# Side-chain replacements in a minibinder against a Roseburia acetyltransferase

The binder covers a surface of the GNAT-family acetyltransferase from Roseburia inulinivorans that combines an N-terminal loop with nearby helices. All structures are computed, and effects on binding are inferred from those models rather than measured.

Target: MYERHFNIPWTILETKRCIVRELELSDMDDLFSMYAEPGMTDYMEGLYEYEEELEYQKAYIENMYRFYGYGMWLVFEKKTGTLIGRAGVEHREELNGDMELGYAIRTSFQHQGYAYEVCQAIMQYAGEELQVHLLHCLIQKENTLSEKLAIKLGFSYCGDREIDGILMSDYQIEW

Starting binder, 74 residues: SEDLELIKRNIRRRAEESGMSVEDYIIEAAREGSRAIRASHDELVEEEGLELDRVEFRRLYRQAAEELLEEAAS

Backbone model:
Amino acid sequence: MYERHFNIPWTILETKRCIVRELELSDMDDLFSMYAEPGMTDYMEGLYEYEEELEYQKAYIENMYRFYGYGMWLVFEKKTGTLIGRAGVEHREELNGDMELGYAIRTSFQHQGYAYEVCQAIMQYAGEELQVHLLHCLIQKENTLSEKLAIKLGFSYCGDREIDGILMSDYQIEW
Amino acid sequence: SEDLELIKRNIRRRAEESGMSVEDYIIEAAREGSRAIRASHDELVEEEGLELDRVEFRRLYRQAAEELLEEAAS
């Protein structure tokens, strides 16, 4: 219920160039603009229509952020305040409740080291603040950009999994 | 709850020590994010023997902050 949320944008972490914080409902227009960039949904699901997505995000705020204290967060460039991506950690039923690192950087901001910078900080946060010491990255076979990033972050290939009919590489890191 | 009230008291004390209103302190704490929450958690563990882990504490801290802002808005 929106009356219980005071629109305080709780920052999860800060990197050299980025602020990582929880999504707020006021971010919906920027979220849709980001997902509309060509290539953004090549390897991830798109958004629902606006009204359904709004209801989805209301539930996500309550049931993921508020209840568990983690989720997929928004990534902003500090210099401009621009929404440049999503990144975070979620538990996955398909992984018996194990945690997955997820990331997507806006196409126009890719190849500038943002994903590495943010994901490295999220991994540190997960260990220190969430007491998480095992992460998965589930990566579609053709997604070589994400695969290279996972390897750079120190993940190791641990076999394949089928998720909703899609064959995924299961990259893992334990620390 | 007892833990919620300890956290509210901690927030009020830190605001006073910083020379800020409770509202301004909470806004600044939100901008600092997990660093501010962790500092309060460590302090309450040390001073009060609080037994919440980081995840439980963060959830309750944010509830405490929310309730304090509601009080200020009334």
């Amino acid at each position: 219920m929106y009356e219980r949320h005071f629109n305080i944008p709780w920052t999860i972490l800060e990197t050299k160039r980025c602020i990582v914080r929880e999504l707020e409902l006021s971010d919906m227009d920027d979220l849709f603009s980001m997902y509309a960039e060509p290539g953004m949904t090549d390897y991830m699901e798109g958004l629902y229509e606006y009204e359904e997505e709004l209801e989805y995000q209301k539930a996500y705020i309550e049931n993921m952020y508020r209840f568990y204290g983690y989720g997929m967060w928004l990534v902003f460039e500090k210099k401009t305040g621009t929404l440049i991506g999503r990144a975070g950690v979620e538990h996955r039923e398909e992984l018996n409740g194990d945690m997955e690192l997820g990331y997507a950087i806006r196409t126009s901001f890719q190849h500038q080291g943002y994903a590495y910078e943010v994901c490295q900080a999220i991994m540190q946060y997960a260990g220190e603040e969430l007491q998480v010491h095992l992460l998965h990255c589930l990566i579609q076979k053709e997604n070589t950009l994400s695969e290279k990033l996972a390897i750079k972050l120190g993940f190791s290939y641990c076999g394949d999994r089928e998720i909703d009919g899609i064959l995924m590489s299961d990259y893992q890191i334990e620390w | 709850s007892e833990d919620l009230e300890l956290i509210k008291r901690n927030i009020r004390r830190r605001a006073e020590e910083s020379g800020m209103s409770v509202e301004d302190y909470i806004i600044e704490a939100a901008r600092e994010g997990s660093r501010a929450i962790r500092a309060s958690h460590d302090e309450l563990v040390e001073e009060e023997g609080l037994e919440l882990d980081r995840v439980e504490f963060r959830r309750l801290y944010r509830q405490a902050a929310e309730e304090l802002l509601e009080e200020a808005a009334s």

Initially, binder A30, I37, Y61, R62 and A65 surround target W10, while R38 and R58 form salt bridges with target E129. Each candidate is compared with the baseline, the best design so far.

## 1. A29K

A29K is predicted to leave binding about the same, and is not kept. Alanine and lysine at this helix 2 position both only graze target W10.

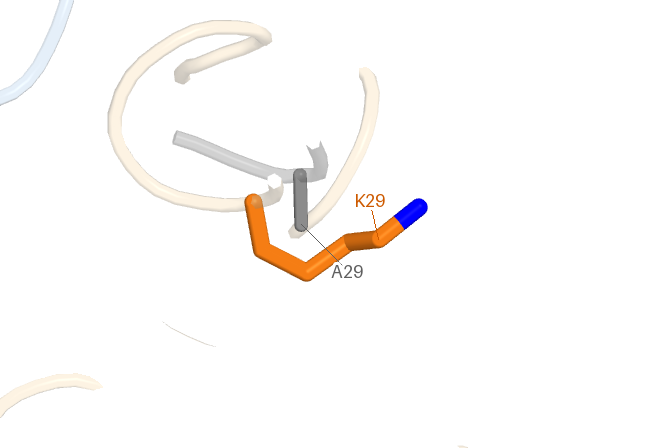
A29K has no target residue near enough to draw; close-ups show old side chains gray, new ones orange and target residues blue. Here and below, any dashes link polar atoms that lie close in one sampled model; the discussion ignores those that don't recur across predictions.

## 2. R31V, V55I and L69I

This candidate scores level with the baseline, which stands. Binder position 31 bonds to target T11 through its backbone, which valine preserves. I55 still rests on target L130, and position 69 trades target I8 for F6.

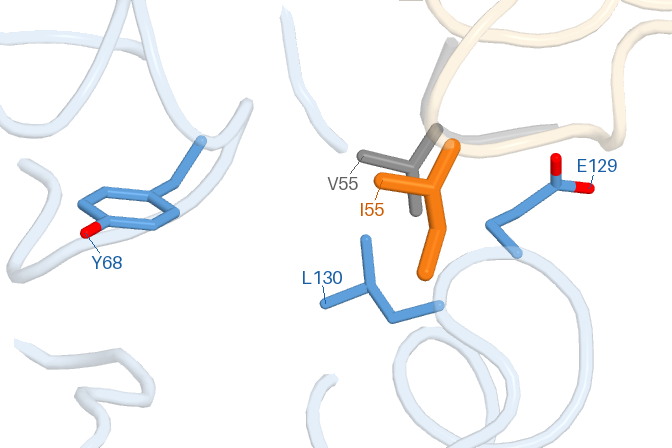
V55I is shown with target Y68, E129 and L130.

## 3. R54I, E66Y and A73Y

Together, these helix 4 replacements are predicted to improve binding and are kept. Binder E66 packed against target F6, whereas the tyrosine lies against N7, I8 and R66 and hydrogen-bonds to the I8 backbone. Binder I54 and Y73 make only glancing contacts. The ring's broader reach may contribute, but its effect is not isolated.

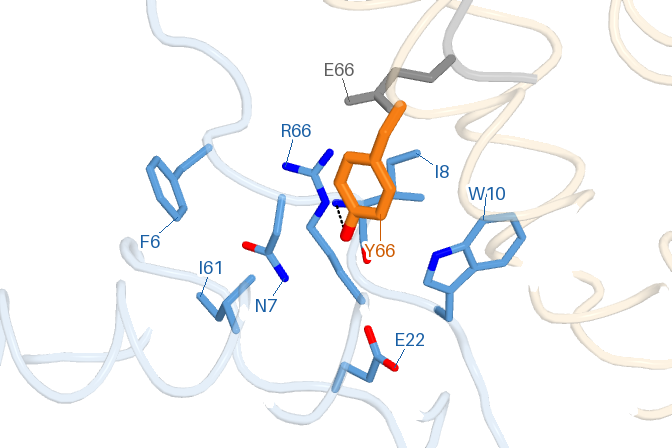
E66Y is shown with target F6, N7, I8, W10, E22 and R66.

## 4. I27M

With I27M the binder is predicted to bind more tightly, giving a new baseline. Isoleucine brushed target H5 and P9; methionine brushes N7, I8 and P9, and binder Y66 gains contact with target F6. A flexible side chain may suit this loop, though such light contacts explain little.

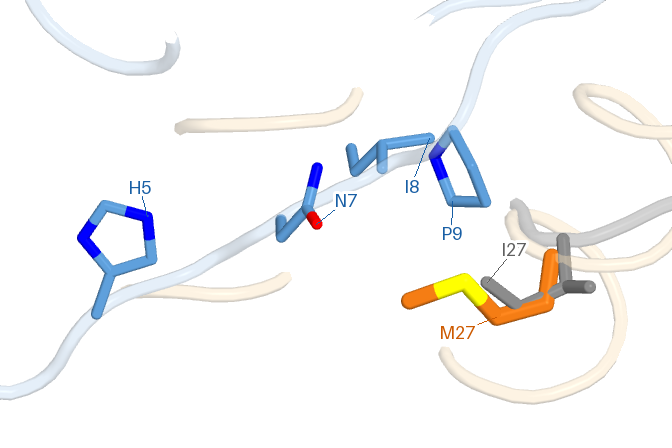
I27M is shown with target H5, N7, I8 and P9.

## 5. R62F

R62F is expected to hurt binding severely and is rejected. The helix 4 arginine packed on target W10, formed a salt bridge with E22 and hydrogen-bonded to the Y65 backbone. Phenylalanine touches target W10 and G69 but can make neither polar bond, suggesting that packing alone is insufficient here.

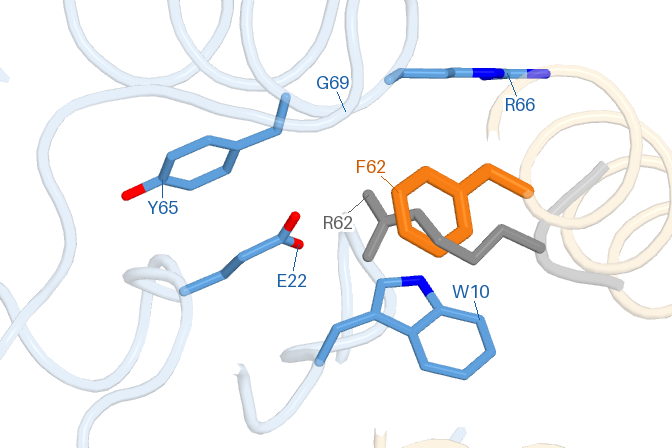
R62F is shown with target W10, E22, Y65, R66 and G69.

## 6. Y66E

Restoring glutamate scores below the baseline, so tyrosine stays. Binder E66 gains a salt bridge with target R66 but gives up packing on F6 and I8. Binder E70 loses its own bridge to that arginine, and binder R62 loses its bond to target Y65. The new charge pair apparently does not repay these losses.

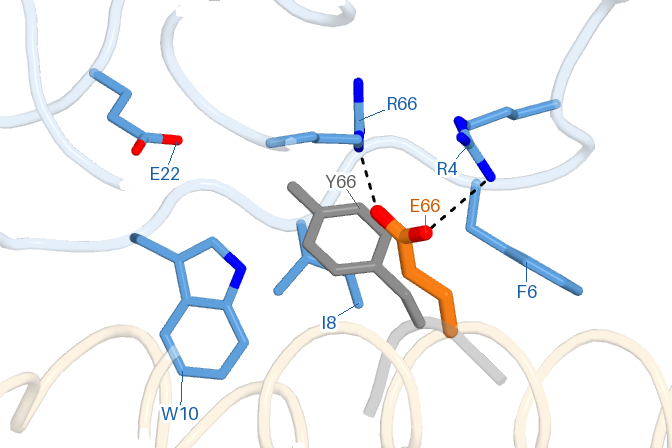
Y66E is shown with target R4, F6, I8, W10, E22 and R66.

## 7. M27E, Y66E and Y73A

This combination is predicted to bind much more weakly and is dropped. Binder E27 loses methionine's light contact with the target loop, and A73 loses tyrosine's packing on target F6. Binder E66 still touches target F6 and I8 and pairs with R66. The drop exceeds that for Y66E alone, suggesting that position 27, position 73 or both matter.

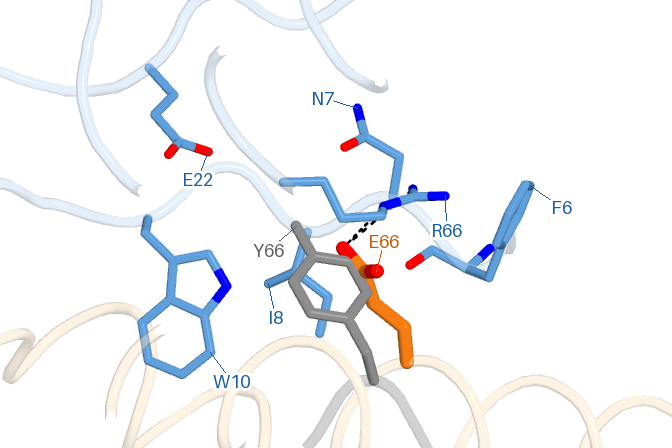
Y66E is shown with target F6, N7, I8, W10, E22 and R66.

## 8. S34T and R62F

The pair scores far below the baseline and is discarded. In helix 3, binder T34 bonds to the target I12 backbone and packs on E129, where serine only grazed I12. Binder F62 again lacks the bonds to target E22 and Y65. Since R62F alone causes a large drop, this says little about threonine.

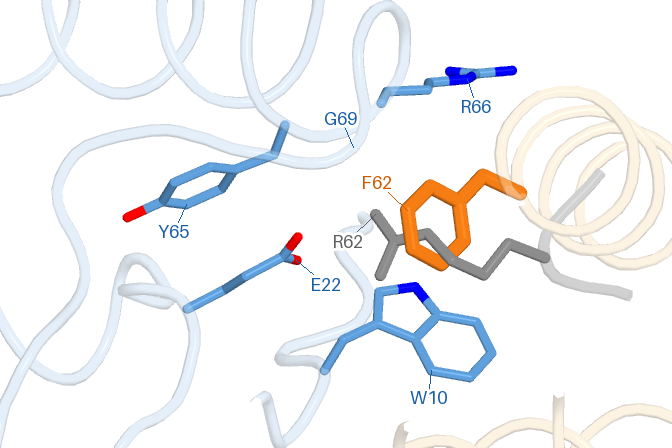
R62F is shown with target W10, E22, Y65, R66 and G69.

## 9. A29K, E32Q and R35P

These replacements are expected to help binding and enter the baseline. Binder K29 just reaches target W10, and positions 32 and 35 have no steady target contact before or after. Binder S34 gains a hydrogen bond to target E129, while A30 loses one to T11. Proline might stiffen the start of helix 3, but the contacts do not explain the gain.

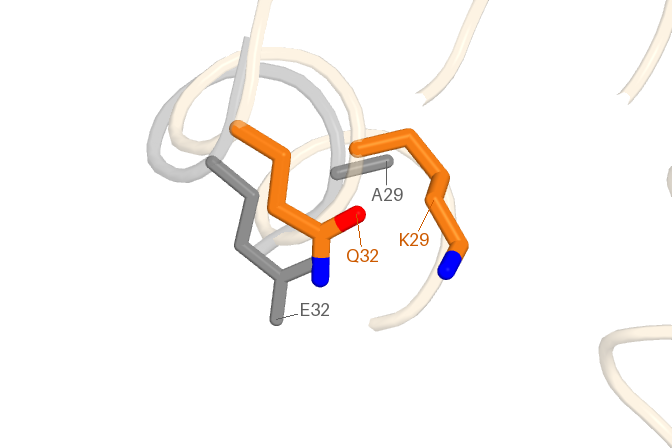
A29K and E32Q are shown, with no target residue near enough to draw.

## 10. I26A and R62H

This candidate is predicted to impair binding greatly and is not retained. No reliable bound arrangement emerges, so its contacts are unknown. Binder I26 only skimmed target I8, whereas R62 engaged target W10, E22 and Y65. Histidine, shorter and mostly uncharged, is the likelier cause, although it is not tested alone.

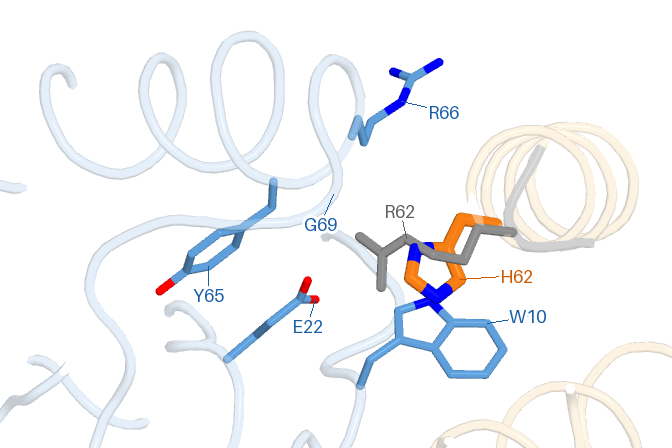
R62H is shown with target W10, E22, Y65, R66 and G69.

## 11. I37K, Y61K and Y66F

The triple replacement scores far below the baseline and is set aside. Its placement on the target is too uncertain to assign contacts. Binder I37 and Y61 both packed on target W10, and burying lysines there would probably be costly. Y66F keeps the ring but removes the hydroxyl, and its share cannot be separated.

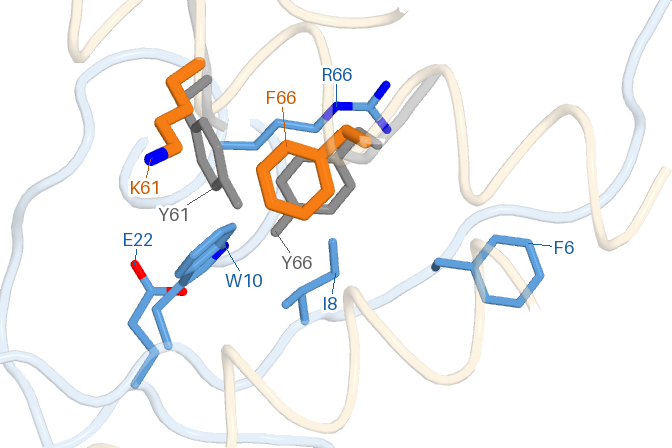
Y66F and Y61K, laid onto the earlier design's pose, are shown with target F6, I8, W10, E22 and R66.

## 12. R62F

On the current baseline, R62F is predicted to bind far more weakly and is rejected. Phenylalanine again contacts target W10 and G69 without bonding to E22 or Y65. New contacts from binder I26 and Y66 to target I8 apparently cannot compensate.

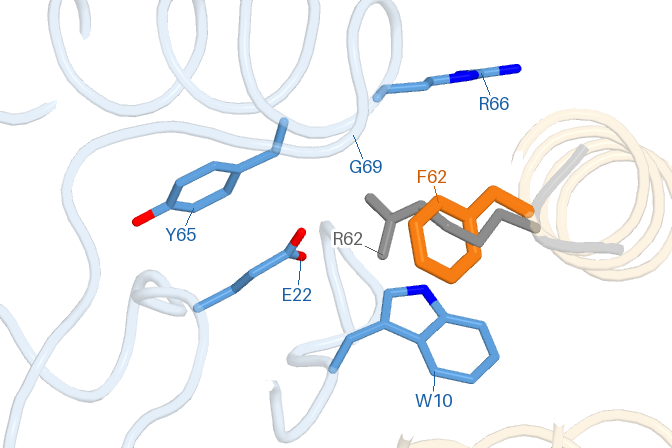
R62F is shown with target W10, E22, Y65, R66 and G69.

## 13. R58H

R58H is expected to hurt binding considerably, so arginine remains. This helix 4 residue packed against target E129 and formed a salt bridge with it, whereas histidine offers only a hydrogen bond. Binder R62 also loses its bond to target Y65. The site seems to need arginine's length and charge.

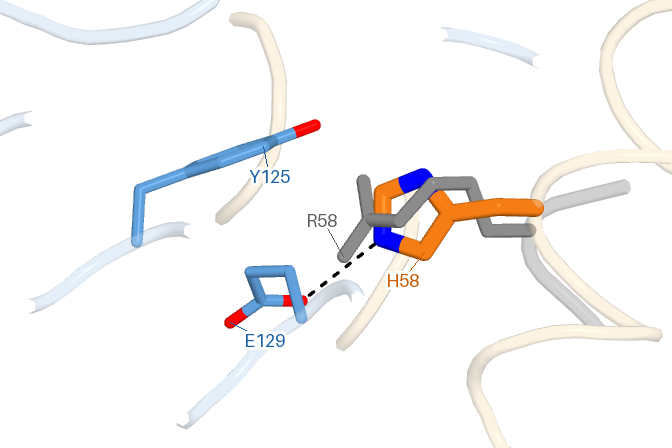
R58H is shown with target Y125 and E129.

## 14. S34T and Y66R

This pair is predicted to bind more tightly and becomes the baseline. Binder S34 hydrogen-bonded to target E129; T34 packs against it and bonds to the backbones of T11 and I12. Binder A30 and R58 gain hydrogen bonds to target T11 and E129, respectively. Binder R66 gives up tyrosine's contacts with target F6 and I8 and sits against target R66 despite their like charges. The added bonds may account for the gain, but neither replacement is isolated.

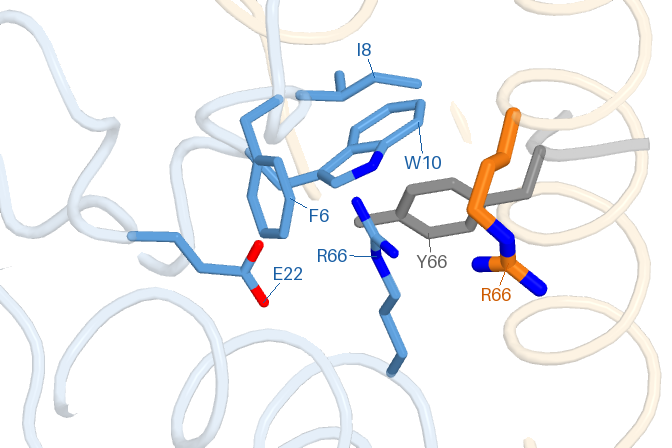
Y66R is shown with target F6, I8, W10, E22 and R66.

## 15. T34S and R38S

The two serines are predicted to impair binding sharply and are not adopted. Binder S34 loses threonine's bonds to target T11 and I12, and S38 loses arginine's salt bridge and packing with target E129. Earlier baselines tolerated S34, which points toward R38S without proving it.

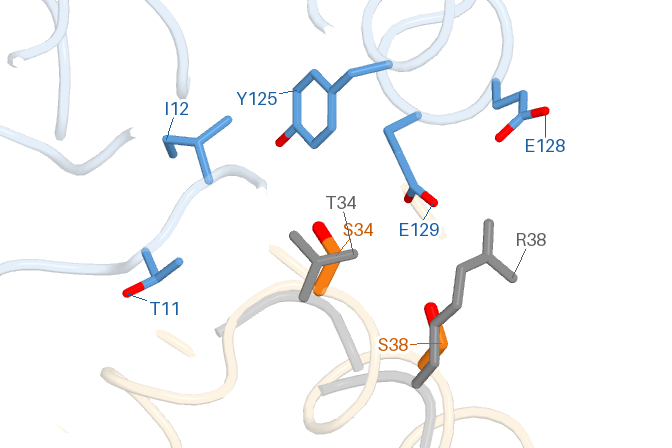
T34S and R38S are shown with target T11, I12, Y125, E128 and E129.

## What the target favors

Candidate 14 is the best overall, with a confidently modelled interface and predicted binding far above the start. It carries I27M, A29K, E32Q, S34T, R35P, R54I, E66R and A73Y.

Final binder: SEDLELIKRNIRRRAEESGMSVEDYIMEKARQGTPAIRASHDELVEEEGLELDIVEFRRLYRQAARELLEEAYS

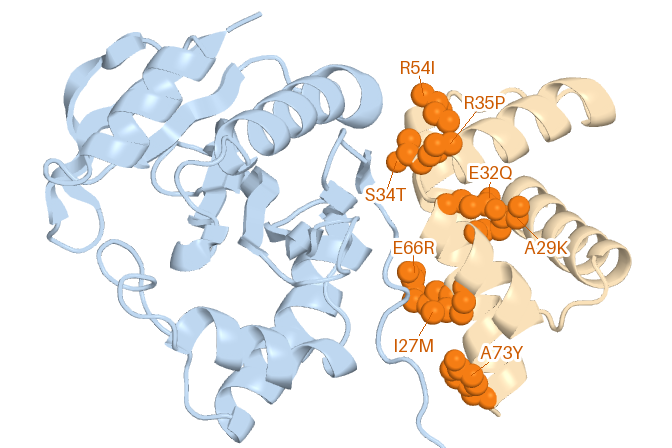
The final complex shows the target in pale blue, the binder in pale orange and side chains that differ from the start as orange spheres.

The predictions favor long, positively charged side chains facing the target's glutamates: binder R62 at E22, and R58 and probably R38 at E129. They also favor a largely nonpolar enclosure for target W10, formed by binder A30, I37, Y61 and A65 alongside R62. Binder A30, R31 and T34 supply hydrogen bonds to the target T11–I12 stretch, while M27 and Y73 cover the N-terminal loop. Binder position 66 accepts tyrosine or, alongside T34, arginine.

The models disfavor phenylalanine at binder position 62, histidine at 58 and glutamate at 66, despite that glutamate's salt bridge. Combined replacements also caution against histidine at 62, serine at 38 and lysines beside target W10.